Side-chain changes in a minibinder against an Amycolatopsis DUF7352 protein

The starting design was a 93-residue minibinder of three helices and three strands. Its third strand lay along strands and loops of the target, a DUF7352 domain-containing protein from Amycolatopsis, while its helices gathered around a target loop. All structures and binding effects described here were computed, not measured.

Target sequence (possibly one domain of the protein): MTTIWKYPLEIADRQTLRMPAGARLLTAQLQHGHLTLWAEVDPAAEPEDRTIAIVGTGNPMPVGAAEYLATAQAWVGHLVWHVFEVFS

Starting binder: MTIEQLKSQIAFAKGMIIFSDNPELYKEHKDAFAKKTEEIFAGLGFKLKLELDENGNFKIDFEAGSIKQNPIISKKDAEEILQELEDILEEMQ

Folding the sequences together gives this model.
């Protein structure tokens, strides 16, 4: 049985989320002003660490393999954050 | 985000609106506004510096690790930011 869980994100180069193994990352956006990630999860699966990177427009990409998830905008579009999962 | 952090951001947005229209008042309060702004955003994990330019716009230096963004915020932009923050506050109460 799978369901959808949310995970608050910090505005940071990298962060680790602990989520059920095999989770499928769906999207990220601001919810009530806070950058948030949604994932389809099996609550019975063992936890694993997933690494999220946030890149600002015009800033360098992280080194290594990355998979695009979403772009979020704050301050009516004046701050723009691109959210990736990174693999190392 | 806590209600207290949200209210601090609302006060910040109001400050930008007031000073965009009142550059002489900004000159008088520049250091206090900069210090308060730094404190508000440091509490959120961000480094934020600002300066009012000759056109009445705020030049912002936003930094979070290697994330660096430099928006220019007009009075109208600050009013829109304020409205967005106030809408969030209403939803949380």

Binder F12, F41, L48 and I81 surrounded target W75, and binder I67 rested against target I11, A12 and I54. Each variant was compared with the parent, the best design up to that point. Changes always refer to the binder.

With M1P and S66D in loops and K68D in strand 3, the binder was predicted to bind far worse. The pose shifted, and residue 1 moved from target G33 to H34. Hydrogen bonds from position 66 to target D13 and from the backbone of 68 to target N59 disappeared. New negative charges near D13 may have been repelled.

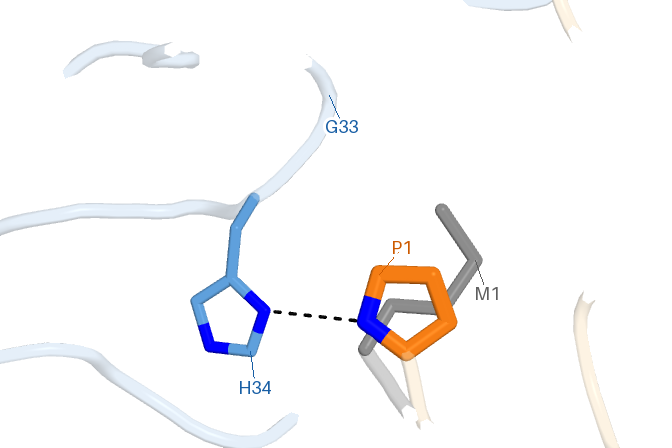
M1P by target G33 and H34, with the old binder laid onto the new pose (old side chain gray, new orange, target residues blue). Here and below, any dashes link polar atoms that lie close in one sampled model; only those that persist from model to model count as bonds in the text.

According to the model, G65S in a loop, I67L in strand 3 and E80R in helix 3 likely diminished binding greatly. S65 hydrogen-bonded to target D13 and L67 kept the isoleucine's partners, but R80 only grazed target V76, and binder Q69 lost its bond to target W81. Bonds also formed elsewhere, so the contacts did not explain so large a drop.

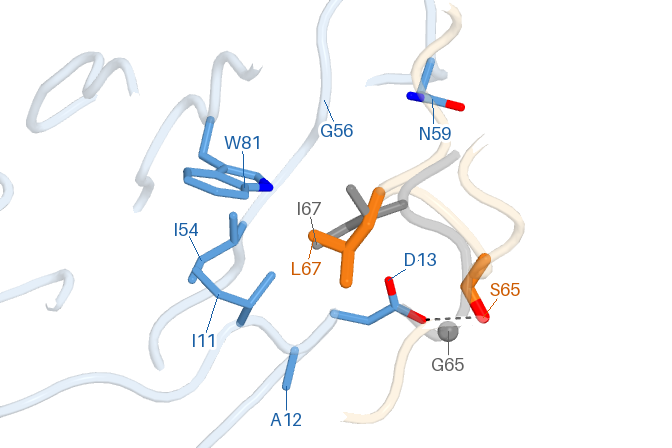
I67L and G65S near target I11, A12, D13 and I54.

When M1F, A64G in strand 2 and the loop change I73F were applied, binding was expected to weaken sharply. The model could not place the binder reliably. The original residues had touched target G33, I11 and H78, respectively; the larger rings may have fitted poorly, and glycine removed the methyl group facing I11.

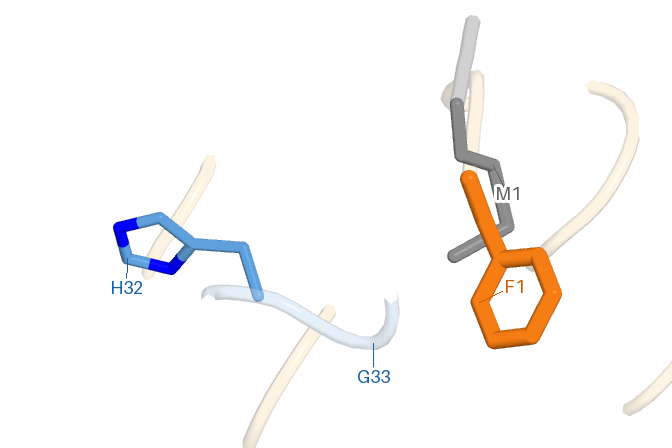
M1F beside target H32 and G33.

The variant with Q9L in helix 1, S66G and Q69H in strand 3 was predicted to bind more tightly and became the parent. H69 kept the hydrogen bond to the backbone of target V80 and lay against target L79 and W81, trading glutamine's bond to W81 for ring contact. G66 gave up serine's bonds to target D13, but neighbouring G65 formed a backbone-to-backbone bond there, perhaps helped by the more flexible loop. Position 9 had no lasting target contact before or after.

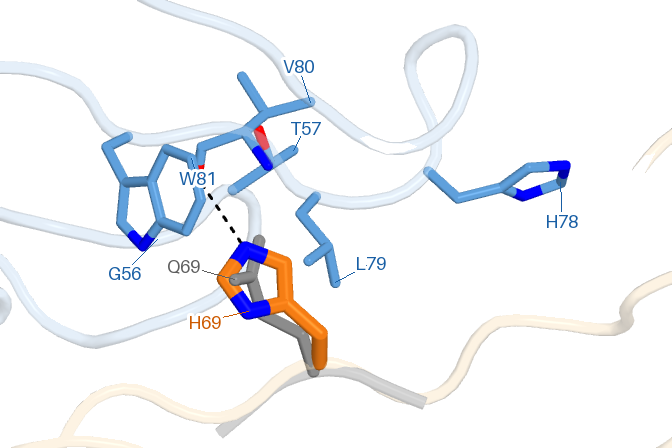
Q69H with target L79, V80 and W81.

Next, L6I in helix 1, F62L in strand 2, G65K and H69Q underperformed the parent in the prediction. K65 added a salt bridge to target E10, L62 still met target L79, and position 6 stayed off the interface. Q69 lost the contact with target W81, which may have outweighed the new charge pair.

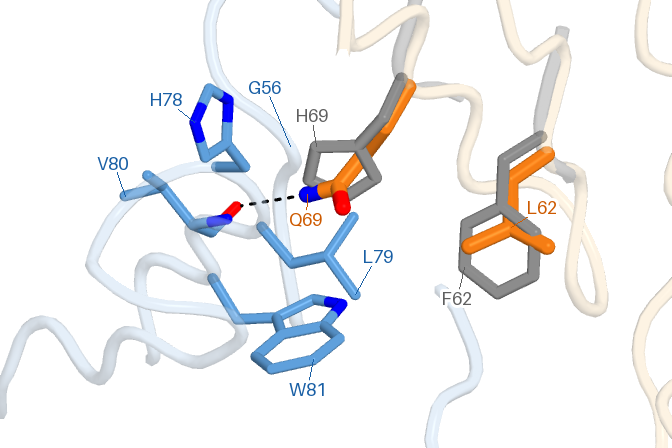
H69Q and F62L near target L79, V80 and W81.

With I67L, H69Q and I73V in place, the modelled binder engaged the target far worse. L67 reached target V55 instead of W81, and Q69 also left W81, while V73 stayed against target H78. Losing both contacts with that tryptophan was a plausible cause.

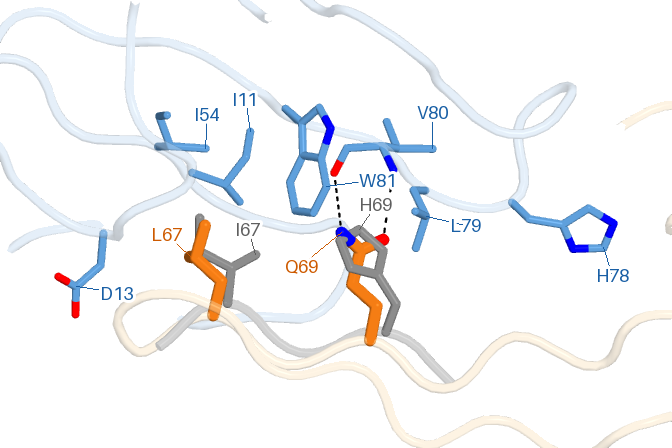
I67L and H69Q near target I11, I54, L79 and W81.

As for F12W in helix 1 with E80A and E84I in helix 3, predicted binding ended up far worse. No dependable complex emerged. In the parent, F12 had touched target W75, E80 had touched target V76, and E84 had hydrogen-bonded to the backbone of both. An isoleucine side chain cannot make those bonds, and tryptophan may have crowded W75.

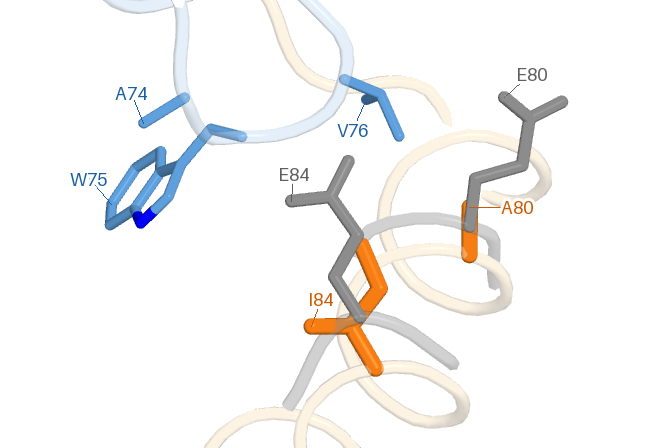
E84I and E80A beside target A74, W75 and V76.

The model indicated that G66E, with E80L, I81P and E91M in helix 3, likely cut binding severely. The pose moved, E66 sat close to the like charge of target D13, and binder G65 lost its backbone bond. L80 still met target V76, but P81, a helix breaker, scarcely reached target W75, and M91 lost the hydrogen bond to target H32.

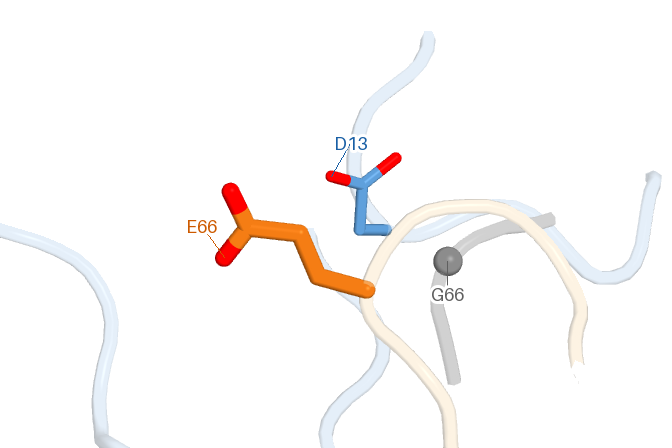
G66E next to target D13.

When F46M in strand 1, I67V and L85F in helix 3 were applied, binding was expected to strengthen, and this variant became the parent. F85 reached target W75, which leucine had not steadily done, plausibly adding useful aromatic contact. The smaller V67 let go of target W81 but kept I11, A12, D13 and I54, and binder H69 still covered W81. Position 46 lay off the interface before and after.

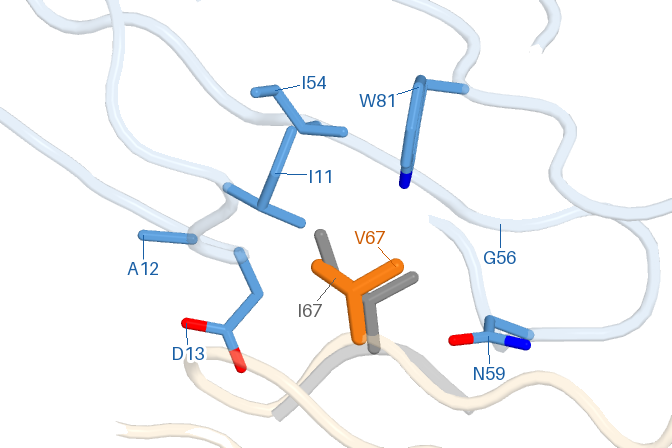
I67V among target I11, A12, D13, I54 and W81.

The variant carrying A64G, I81M and, in helix 3, I88K was predicted to bind much more loosely. G64 only brushed target I11, and K88 exchanged nonpolar contact with target H32 and G33 for a hydrogen bond to the H32 backbone. M81 still touched target W75, but binder F12 and E84 lost their contact and bond to it, suggesting a loosened cluster.

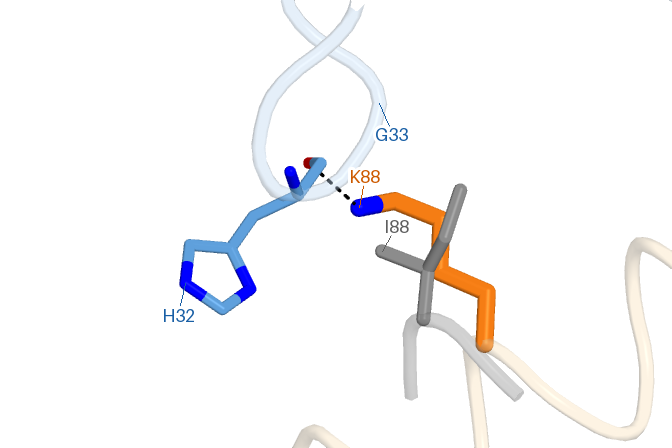
I88K by target H32 and G33.

F12Y, K68G, I73V and E91Q together fell far short of the parent in the prediction. The binder had no trustworthy placement. The old residues had met target W75, N59, H78 and H32, respectively. Glycine may have slackened strand 3, and tyrosine's hydroxyl may not have suited the nonpolar surroundings of W75.

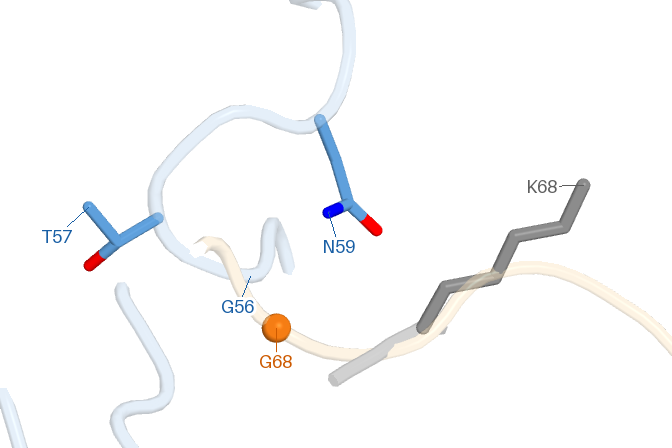
K68G near target G56, T57 and N59, with the variant laid onto the earlier design's pose.

With K36N in helix 2, F62L, K68L and E80A in place, the target was predicted to be engaged better, and these changes were carried forward. L62 stayed against target L79, A80 stayed against target V76, and L68 kept the backbone bond to target N59. Position 36 was off the interface, and binder L48 left target W75. The contacts offered no clear reason for the gain. F62L and E80A had both appeared in poorer variants, so their company evidently mattered.

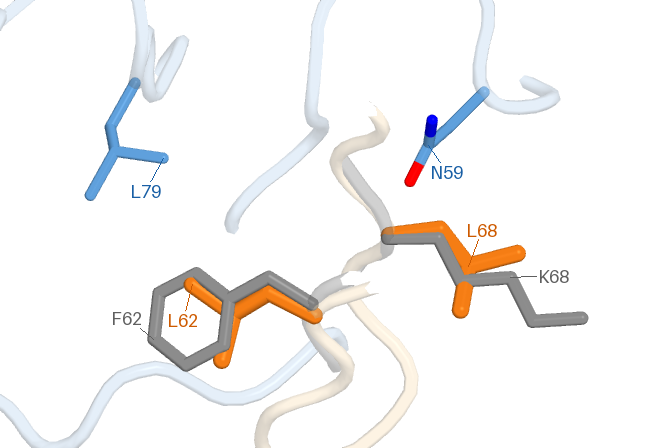
K68L and F62L with target N59 and L79.

As for G66Q, I81E, F85L and E91P, the binder ended up far worse in the computation. Its position on the target was unresolved. The changes put a charge and a smaller side chain where I81 and F85 had met target W75, enlarged the glycine near target D13, and removed the side chain that bonded to target H32. Any of these could have contributed.

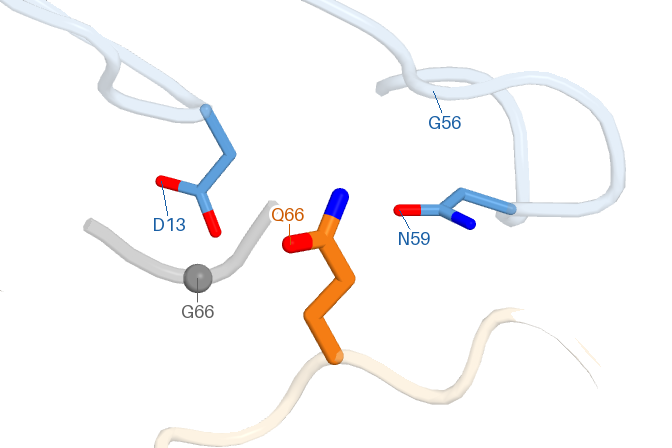
G66Q near target D13, G56 and N59, with the variant laid onto the earlier design's pose.

According to the model, the loop change I72E with I81F, F85M and E91S likely weakened binding greatly. Again no reliable arrangement was found. I72 had only skimmed target H78, and E91 had bonded to target H32. Positions 81 and 85 stayed hydrophobic, which hinted that shape also mattered around target W75.

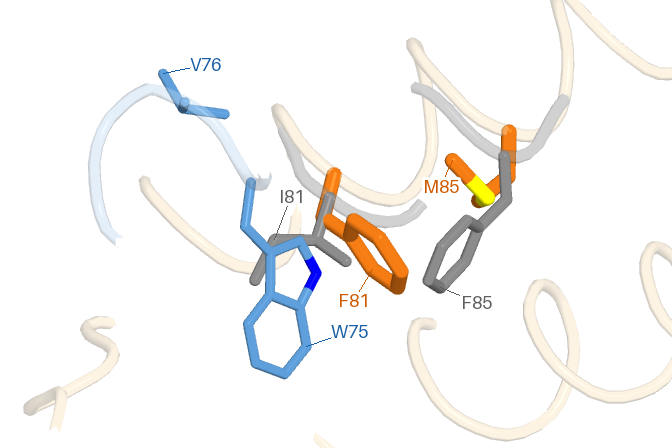
I81F and F85M beside target W75 and V76.

When A13L in helix 1 was applied with the reversions G66S, V67I and H69Q, binding was expected to drop steeply. S66 regained its bonds to target D13, I67 and Q69 both touched target W81, and L13 made no lasting target contact. However, binder G65 lost its backbone bond to D13 and binder F12 left target W75. Those losses may have mattered more than the added contacts.

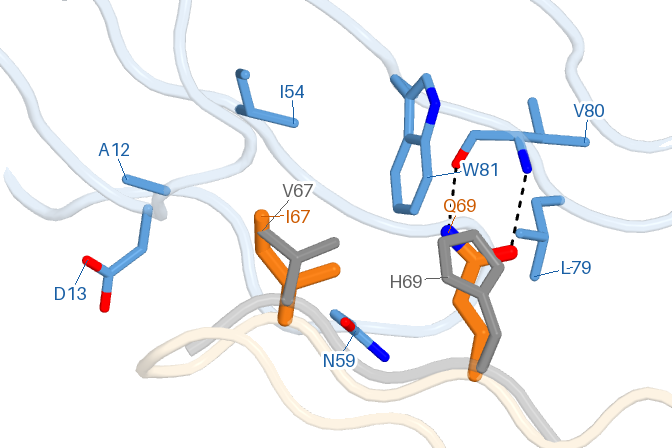
V67I and H69Q near target D13, I54, L79 and W81.

The variant with V67I, I73L and A80R was predicted to bind more loosely than the parent. I67 added target W81, L73 added target W75, and R80 stayed against target V76. Binder H69 now hydrogen-bonded to W81 instead of the target V80 backbone, and binder D77 left V76. The bulkier side chains may have nudged these neighbours out of place.

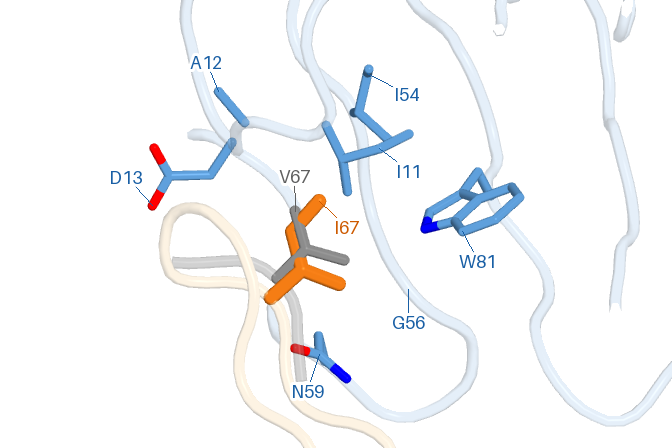
V67I among target I11, A12, D13, I54 and W81.

A64L, I72H and E84I together were predicted to perform far below the parent. The model settled on no credible complex, as it had with E84I before, pointing to the lost bonds to the backbone of target W75 and V76. Leucine may also have been too large against target I11; position 72 had been marginal at target H78.

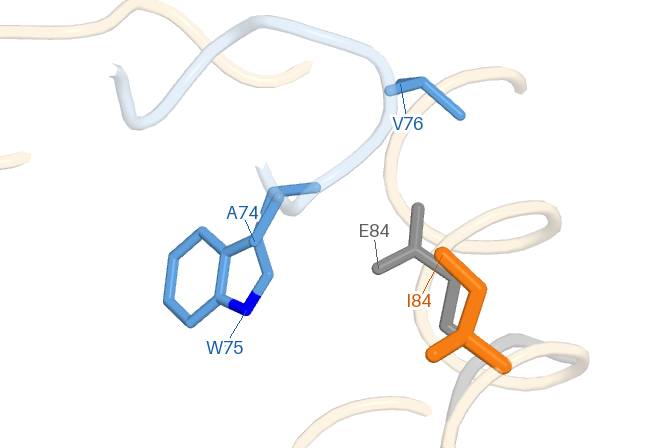
E84I by target A74, W75 and V76, with the variant laid onto the earlier design's pose.

With A64H, V67T and E91H in place, the modelled binder engaged the target far worse. H64 still touched target I11, and H91 touched target H32 without the hydrogen bond. T67 left target I11, A12, D13 and I54 for G56. Threonine resembles valine in shape, so its hydroxyl probably suited this largely nonpolar patch poorly.

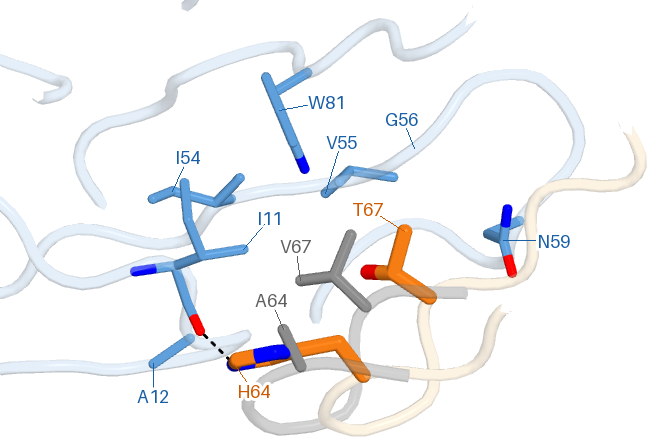
V67T and A64H near target I11, A12, I54 and G56.

The best design carried Q9L, K36N, F46M, F62L, S66G, I67V, K68L, Q69H, E80A and L85F. It was predicted to bind far better than the start, with a confidently modelled interface.

Final binder: MTIEQLKSLIAFAKGMIIFSDNPELYKEHKDAFAKNTEEIFAGLGMKLKLELDENGNFKIDLEAGGVLHNPIISKKDAEAILQEFEDILEEMQ

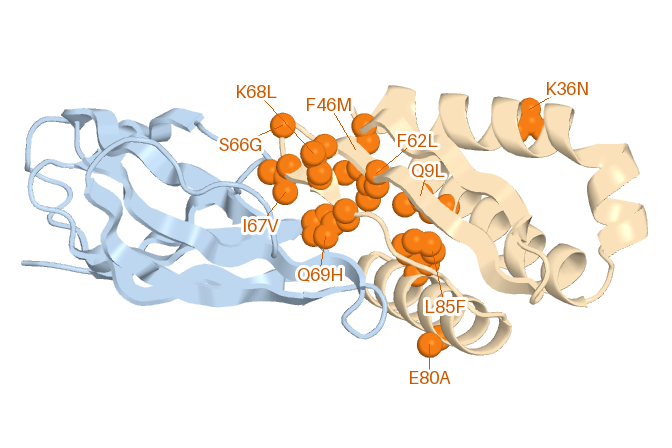
The final complex, with the target pale blue, the binder pale orange and side chains that differ from the start as orange spheres.

Because changes came in groups, the preferences at single positions remained inferences. The predictions favored a nonpolar cluster around target W75, made of binder F12, F41, I81 and F85, with glutamate at 84 bonding to the backbone of that target loop. Further along, they favored binder I73 and D77 at target H78, a small alanine at 80 against target V76, and I88 and E91 at target H32.

Around the binder's strands, the predictions favored alanine at 64 against target I11 and valine at 67 against target I11, A12 and I54. Glycines at 65 and 66 went with a backbone bond to target D13. Leucine served at 62 beside target L79 and at 68, whose backbone bonded to target N59. Histidine at 69 covered target L79 and W81 while bonding to the V80 backbone.

The predictions disfavored acidic residues at 66 near target D13, a polar or larger residue at 67, a return to glutamine at 69, and every replacement tried at binder 12, 64, 73, 81, 84 and 91. An added hydrogen bond or salt bridge did not by itself bring better predicted binding.